Side-chain swaps in a minibinder against atroxlysin-1

The target was atroxlysin-1, a metalloproteinase from the venom of the snake Bothrops atrox. The site was its catalytic cleft and surrounding rim, addressed by an 88-residue minibinder.

Target sequence: TPEQQRYVDLFIVVDHGMFMKYNGNSDKIRRRIHQMVNIMKEAYSTMYIDILLTGVEIWSNKDLINVQPAAPQTLDSFGEWRKTDLLNRKSHDNAQLLTSTDFNGPTIGLAYVGSMCDPKRSTGVIQDHSEQDLMVAITMAHELGHNLGISHDTGSCSCGGYSCIMSPVLSHEPSKYFSDCSYIQCWDFIMKENPQCILNKR

Starting binder sequence: MTAKERVKKLAEETRETLPAFARDLEALLDTLPEEEFVDEFVAGLELLAEELKELPPDFANVSLTFAGPNGSPEFRKKFGKNGKEKVQ

Backbone model:
Amino acid sequence: TPEQQRYVDLFIVVDHGMFMKYNGNSDKIRRRIHQMVNIMKEAYSTMYIDILLTGVEIWSNKDLINVQPAAPQTLDSFGEWRKTDLLNRKSHDNAQLLTSTDFNGPTIGLAYVGSMCDPKRSTGVIQDHSEQDLMVAITMAHELGHNLGISHDTGSCSCGGYSCIMSPVLSHEPSKYFSDCSYIQCWDFIMKENPQCILNKR
Amino acid sequence: MTAKERVKKLAEETRETLPAFARDLEALLDTLPEEEFVDEFVAGLELLAEELKELPPDFANVSLTFAGPNGSPEFRKKFGKNGKEKVQ
């Protein structure tokens, strides 16, 4: 019902490496981001969470943090920059970094768990690991899910597909939907922690 | 020790200091068949544990998205198959 609906004002930051990967074509980057957010909105709608894209910042000149192959260090730096810079000039609930950097090992995304609304920790980092909008959108939805208190799926979790959004491994044919476990965990987090920034913003 | 046993050991060793990471490893152990635990994948998880240990202890939980062997086509290119002659 409308009283149960929550709203995440999402800000996406695109690093310099991404800008160069797209040959400085900011319009192509923005169109890709809008497609990814549409996919995320559909996924989150079944959990009564609306995702609102409130801004995109493209680091067209240079990176404003040290974006590096060590994903944890990148996330720490991004979170600190979000806290001390972006949050002071743009109102938003959550920020995600989209990077062309090839993170070490099998890592394609990283985020804090149960940290929505925190000045530093309401953040995640996402590798642009696929030309397919769906694949990167699922990764971003996954990291935002961690911020909303959702842990990885276990073997008993189901979304009707082989691999749901919170699967610890991104499959070659992933479902674009959250599992029953994810829904329960998300709302357990919301009810327990009551993150104020995602309440009804009317 | 097998690649899967290395992940079990890593989960046990990190349970107190990196509880979110350890839970992620346990989810992998619960959801992936044994043949998916290839050496390069597991080495990457061990490296990630070391990277996480370098962060300030004020992290309560950090969780990860992995690209495993049955993940995206880009992951398959990066980590490939075990030995060229067997699978290629």

A binder strand lay beside the target's His142, Glu143, His146 and His152, with helices resting on the rim. Residues numbered above 100 always belong to the target. Nothing here was measured; all structures and outcomes were computed predictions.

1. The binder bearing asparagine in place of Asp24, histidine in place of Leu48 and leucine in place of Phe66 was predicted to bind about as well as the starting design, which was retained. Asn24 still hydrogen-bonded to the target's His152, and His48 still touched the target's Pro72. Leu66 preserved backbone bonds to Pro168 and Leu170, which apparently needed no aromatic ring.

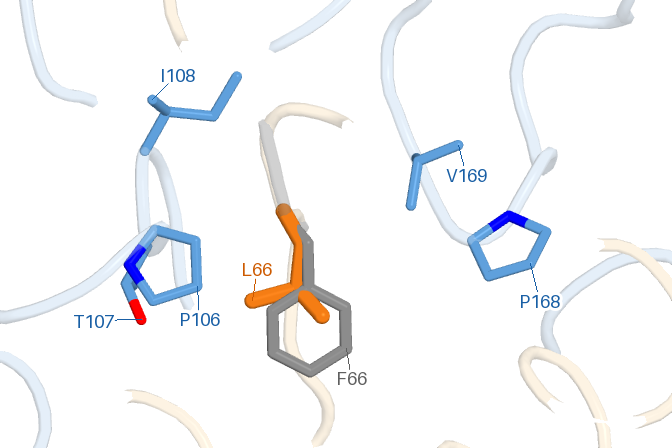
Leucine in place of Phe66 near Pro106, Thr107 and Pro168, with the old side chain gray, the new one orange and target residues blue. The close-ups each come from a single predicted structure, whose polar contacts are dashed; the description keeps to bonds found in a majority of the models.

2. The mutant with isoleucine in place of Leu52 and methionine in place of Ala67 looked neutral in prediction and was set aside. Ile52 met the target's Pro72 as leucine had. Methionine covered Pro106 through Ile108, but merely exchanged one backbone partner, Pro106, for another, Pro168.

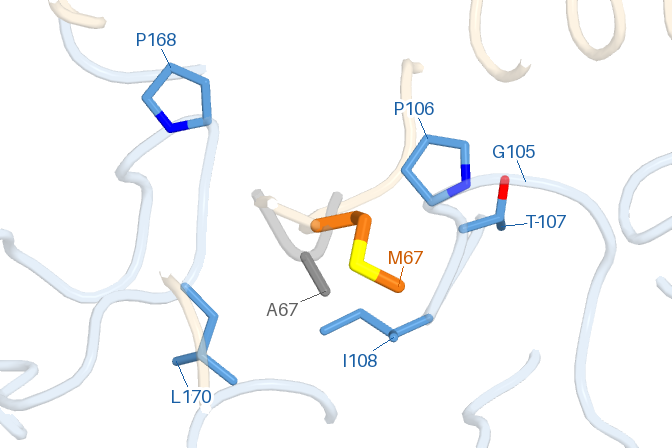
Methionine in place of Ala67, near target Pro106, Ile108 and Pro168.

3. With glutamine in place of Phe66 and phenylalanine in place of Ala67, predicted affinity rose, and this became the best design so far. The strand effectively slipped by one residue: Gln66 entered the pocket lined by the target's Ile108, Thr139 and His142, hydrogen-bonding to the last two, while Phe67 inherited the backbone bonds to Pro168 and Leu170. Neither swap was tested alone.

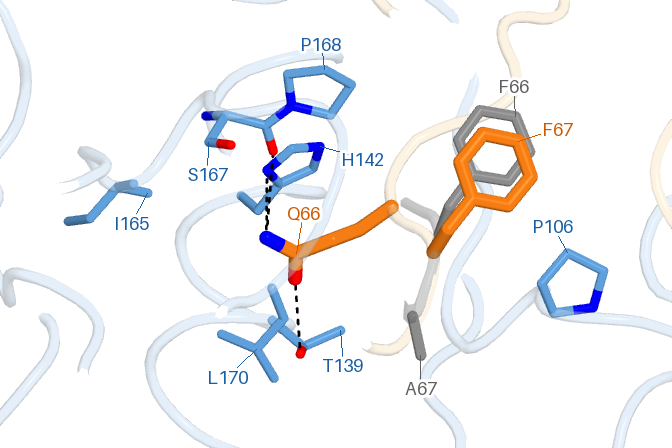
Glutamine in place of Phe66 and phenylalanine in place of Ala67, near target Thr139, His142 and Pro168.

4. The binder bearing lysine in place of Asn61, serine in place of Leu64, and leucine in place of both Thr65 and Val87 was predicted to bind about as well as the best design so far, which stood. Leu65 lacked threonine's hydroxyl and lost its bond to the target's Glu143, but Ser64 supplied one, perhaps compensating. Lys61 gave up backbone pairing with Val113.

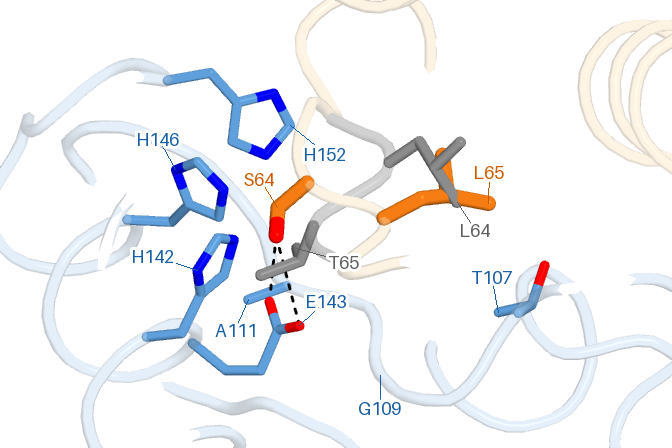
Leucine in place of Thr65 and serine in place of Leu64, near target Glu143 and His146.

5. The mutant with glutamate in place of Asp30, lysine in place of Glu54, and leucine in place of both Thr65 and Val87 showed no clear predicted change and was not kept. Here Leu65 filled the pocket by Thr139 and His142 and paired with the backbone of Ile108 and Gly109. Lost hydrogen bonds to Glu143 and Gly155 may have offset this.

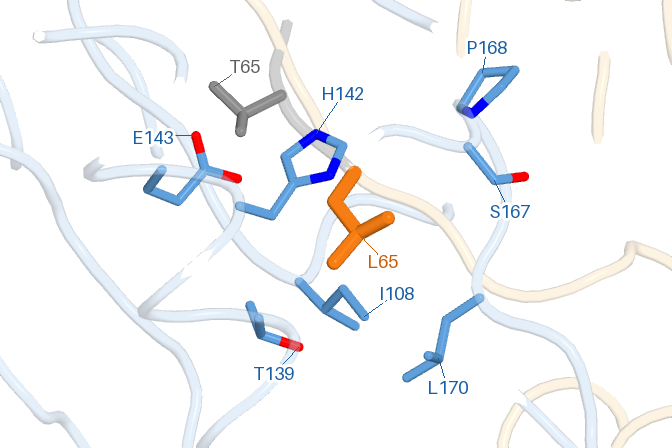
Leucine in place of Thr65, near target Ile108, Thr139 and His142.

6. With isoleucine in place of Glu51, glutamine in place of Glu74, methionine in place of Phe75 and glycine in place of Lys81, predicted affinity fell far below that of the best design so far. Glu51 had hydrogen-bonded to the target's Gln73 and Asn104, whereas isoleucine only touched the target's Pro72. Met75 also lost the ring's contact with Pro106, so either loss could have mattered.

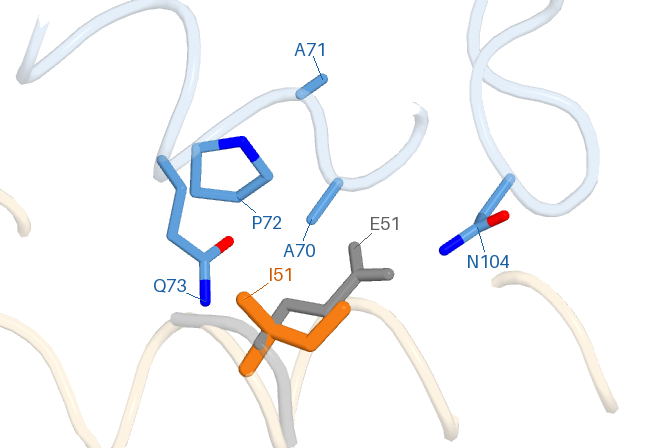
Isoleucine in place of Glu51, near target Pro72, Gln73 and Asn104.

7. The binder bearing tryptophan in place of Leu48, serine in place of Leu64, glutamate in place of Pro69 and asparagine in place of Lys81 was predicted to bind far worse than the best design so far. Ser64 kept its backbone bond to His152. Trp48 reached Leu110, but the binder's Glu51 lost its hold on the target's Pro72 and Gln73, possibly crowded out by the indole.

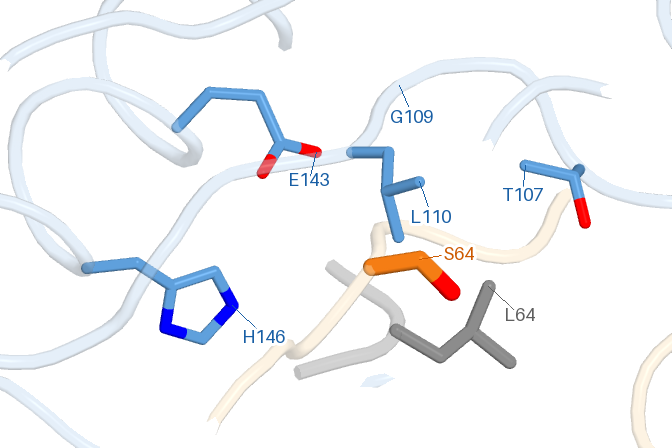
Serine in place of Leu64, near target Leu110, Glu143 and His146.

8. The mutant with methionine in place of Asn61, serine in place of Thr65, tryptophan in place of Pro69 and asparagine in place of Glu74 looked level in prediction with the best design so far, which remained. Met61 gained contact with Arg121, and Trp69 with Pro106. These gains may have balanced the hydrogen bonds lost from binder positions 65 and 24 to Glu143 and His152.

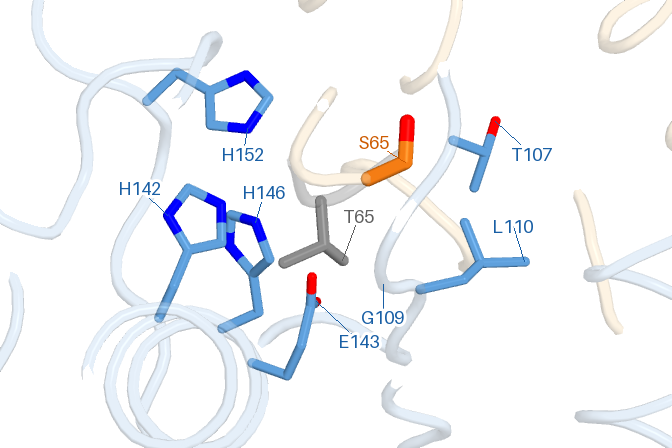
Serine in place of Thr65, near target Leu110, Glu143 and His152.

9. With tyrosine in place of Ala20, glutamate in place of Asp30, serine in place of Leu64 and leucine in place of Thr65, predicted affinity rose, and all four swaps were carried forward. Leu65 occupied the largely hydrophobic pocket, its backbone paired with Ile108 and Gly109. Tyr20 reached Val113, which alanine had not, and Glu30 met Thr154 while bonding to Gly155. Leu65 had accompanied neutral results in designs 4 and 5, so the gain plausibly required Tyr20 or the combination.

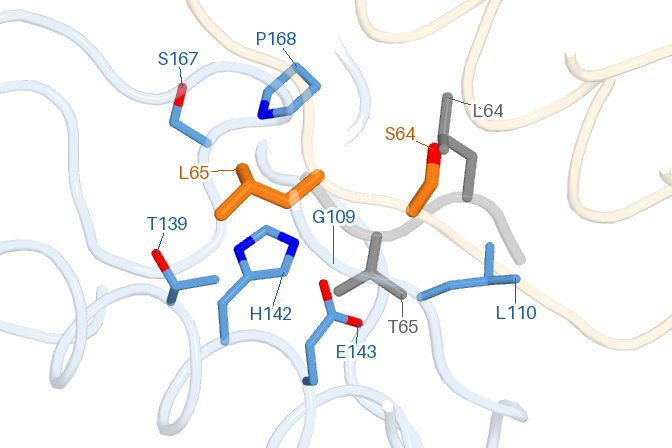
Leucine in place of Thr65 and serine in place of Leu64, near target Gly109, Thr139 and His142.

10. The binder bearing aspartate in place of Phe59 and valine in place of Ser63 was predicted to bind about as well as the best design so far, and was not adopted. Asp59 formed salt bridges with Lys120 and Arg121 but approached the target's like-charged Asp76. The pose shifted, placing Val63 against the target's Leu75 and Tyr112, where Phe59 had made contact, while binder Ser64 took over the pairing with Ala111.

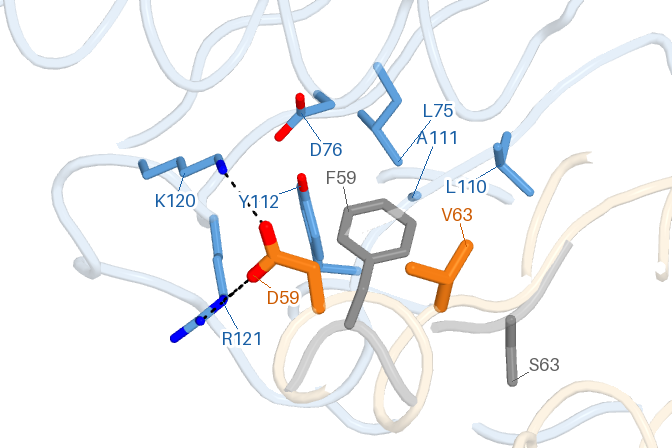
Aspartate in place of Phe59 and valine in place of Ser63, near target Asp76, Tyr112 and Arg121, with the old binder superposed on the new pose.

11. The mutant with aspartate in place of Phe59 and proline in place of Ser63 looked like a step backward in predicted binding. Its contacts resembled those of design 10, from which it differed only at position 63, and did not clearly explain the drop. Proline, being rigid and lacking an amide hydrogen, probably suited the strand less than valine or serine.

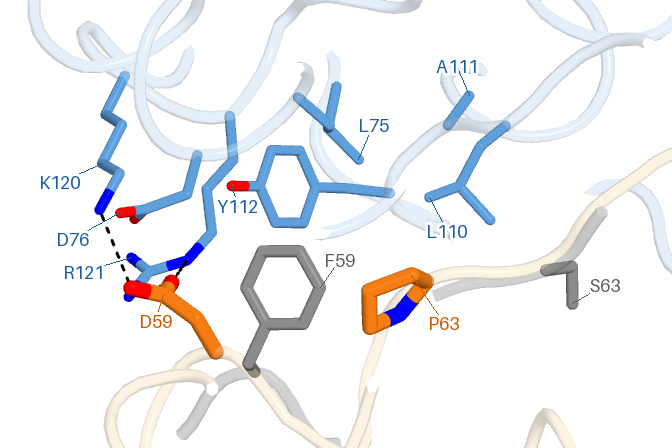
Aspartate in place of Phe59 and proline in place of Ser63, near target Leu110, Tyr112 and Arg121.

12. With lysine in place of Arg15, asparagine in place of Leu45 and alanine in place of Phe59, predicted affinity rose slightly, making this the best design so far. Ala59 surrendered the ring's contacts with the target's Pro72, Leu75 and Asp76, Asn45 only grazed Pro106, and Lys15 made no lasting contact. The contacts did not explain the gain.

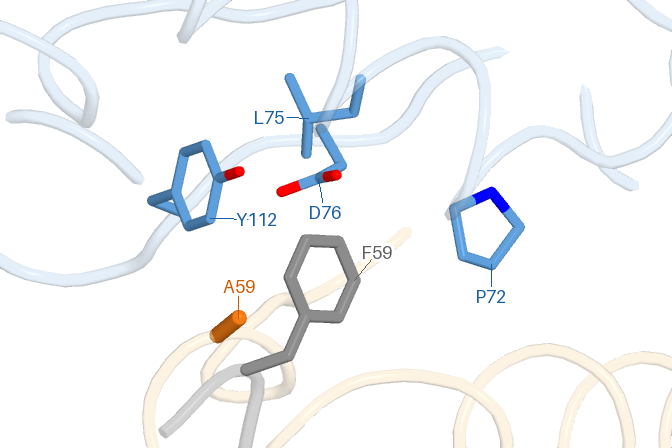
Alanine in place of Phe59, near target Pro72, Leu75, Asp76 and Tyr112.

13. The binder bearing glutamine in place of Arg23 and phenylalanine in place of Gln66 was predicted to bind worse than the best design so far. Gln23 kept the hydrogen bond to Ser151, and Phe66 kept the backbone bonds to Pro168 and Leu170 while adding contact with Thr107. These modest changes left the decline unexplained.

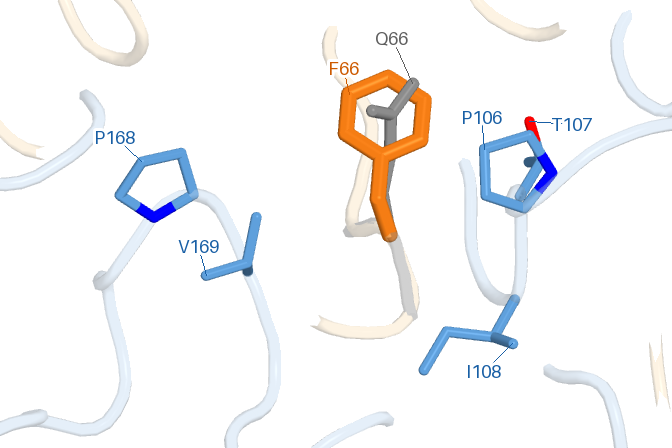
Phenylalanine in place of Gln66, near target Pro106, Thr107 and Pro168.

14. The mutant with glutamine in place of Arg23, isoleucine in place of Val38, alanine in place of Leu65 and phenylalanine in place of Gln66 looked like a setback in prediction. Ala65 preserved the backbone pairing but no longer reached Thr139, Val169 or Leu170. An underfilled pocket may have contributed, although design 13 had declined without it.

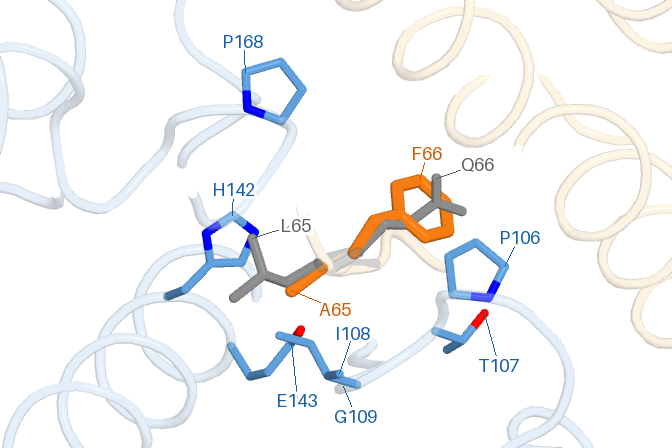
Alanine in place of Leu65 and phenylalanine in place of Gln66, near target Pro106, Ile108 and His142.

15. With phenylalanine in place of Leu47, glutamine in place of Asp58 and aspartate in place of Asn61, predicted affinity stayed roughly flat, and the best design so far stood. Phe47 touched Asn104 as leucine had. Asp61 kept its backbone bond to Val113 and added a salt bridge to Arg121, perhaps worth little given the cost of desolvating charges.

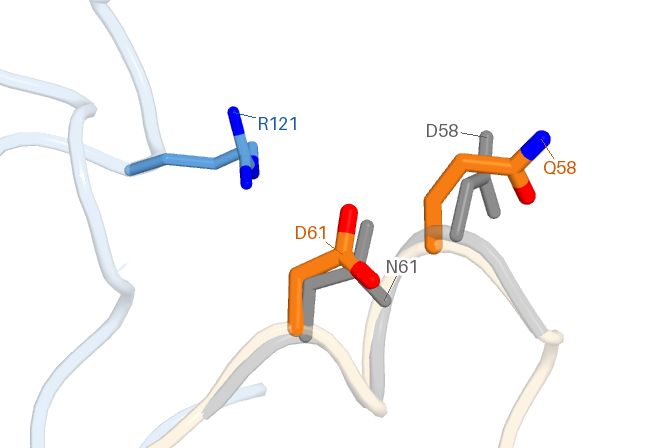
Aspartate in place of Asn61 and glutamine in place of Asp58, near target Arg121.

16. The binder bearing proline in place of Asn61, glutamate in place of Val62, alanine in place of Leu65 and phenylalanine in place of Gln66 was predicted to bind worse than the best design so far. The pose shifted, and Phe66 took over the pocket. Pro61 lost touch with the target, while Glu62 traded valine's hydrophobic contacts for bonds to Val113 and Arg121. Refilling the pocket apparently did not make up for the losses.

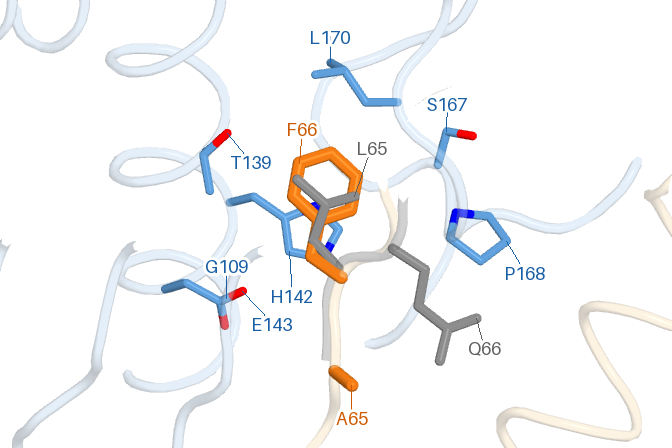
Phenylalanine in place of Gln66 and alanine in place of Leu65, near target Thr139, His142 and Leu170.

Design 12, which accumulated the swaps of designs 3, 9 and 12, was best overall. Its interface was confidently modelled, and its predicted binding was far better than that of the starting binder.

Final binder sequence: MTAKERVKKLAEETKETLPYFARDLEALLETLPEEEFVDEFVAGNELLAEELKELPPDAANVSSLQFGPNGSPEFRKKFGKNGKEKVQ

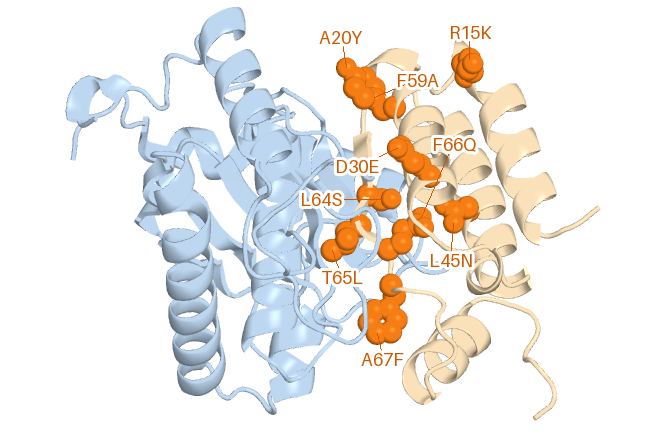
The final complex, with the target pale blue, the binder pale orange and side chains that differ from the start as orange spheres.

The predictions favored a binder whose residues 61 to 67 made backbone bonds along the cleft. Within that stretch, they favored hydrophobic Val62 against the target's Leu110 and Tyr112, small polar serines at 63 and 64, aliphatic Leu65 in the pocket beside His142, then polar Gln66 and aromatic Phe67. On the rim, the favored binder had aromatic Tyr20 on Val113, hydrogen-bonding Arg23 and Glu51 at Ser151 and Asn104, and leucine at 48; position 59 needed no ring.

The predictions disfavored proline at binder position 63, and combinations that made 51 hydrophobic, put tryptophan at 48, or restored phenylalanine at 66, with or without alanine at 65. Added salt bridges to the target's Arg121 brought no evident benefit. Because swaps came in groups, most of these preferences remained inferences.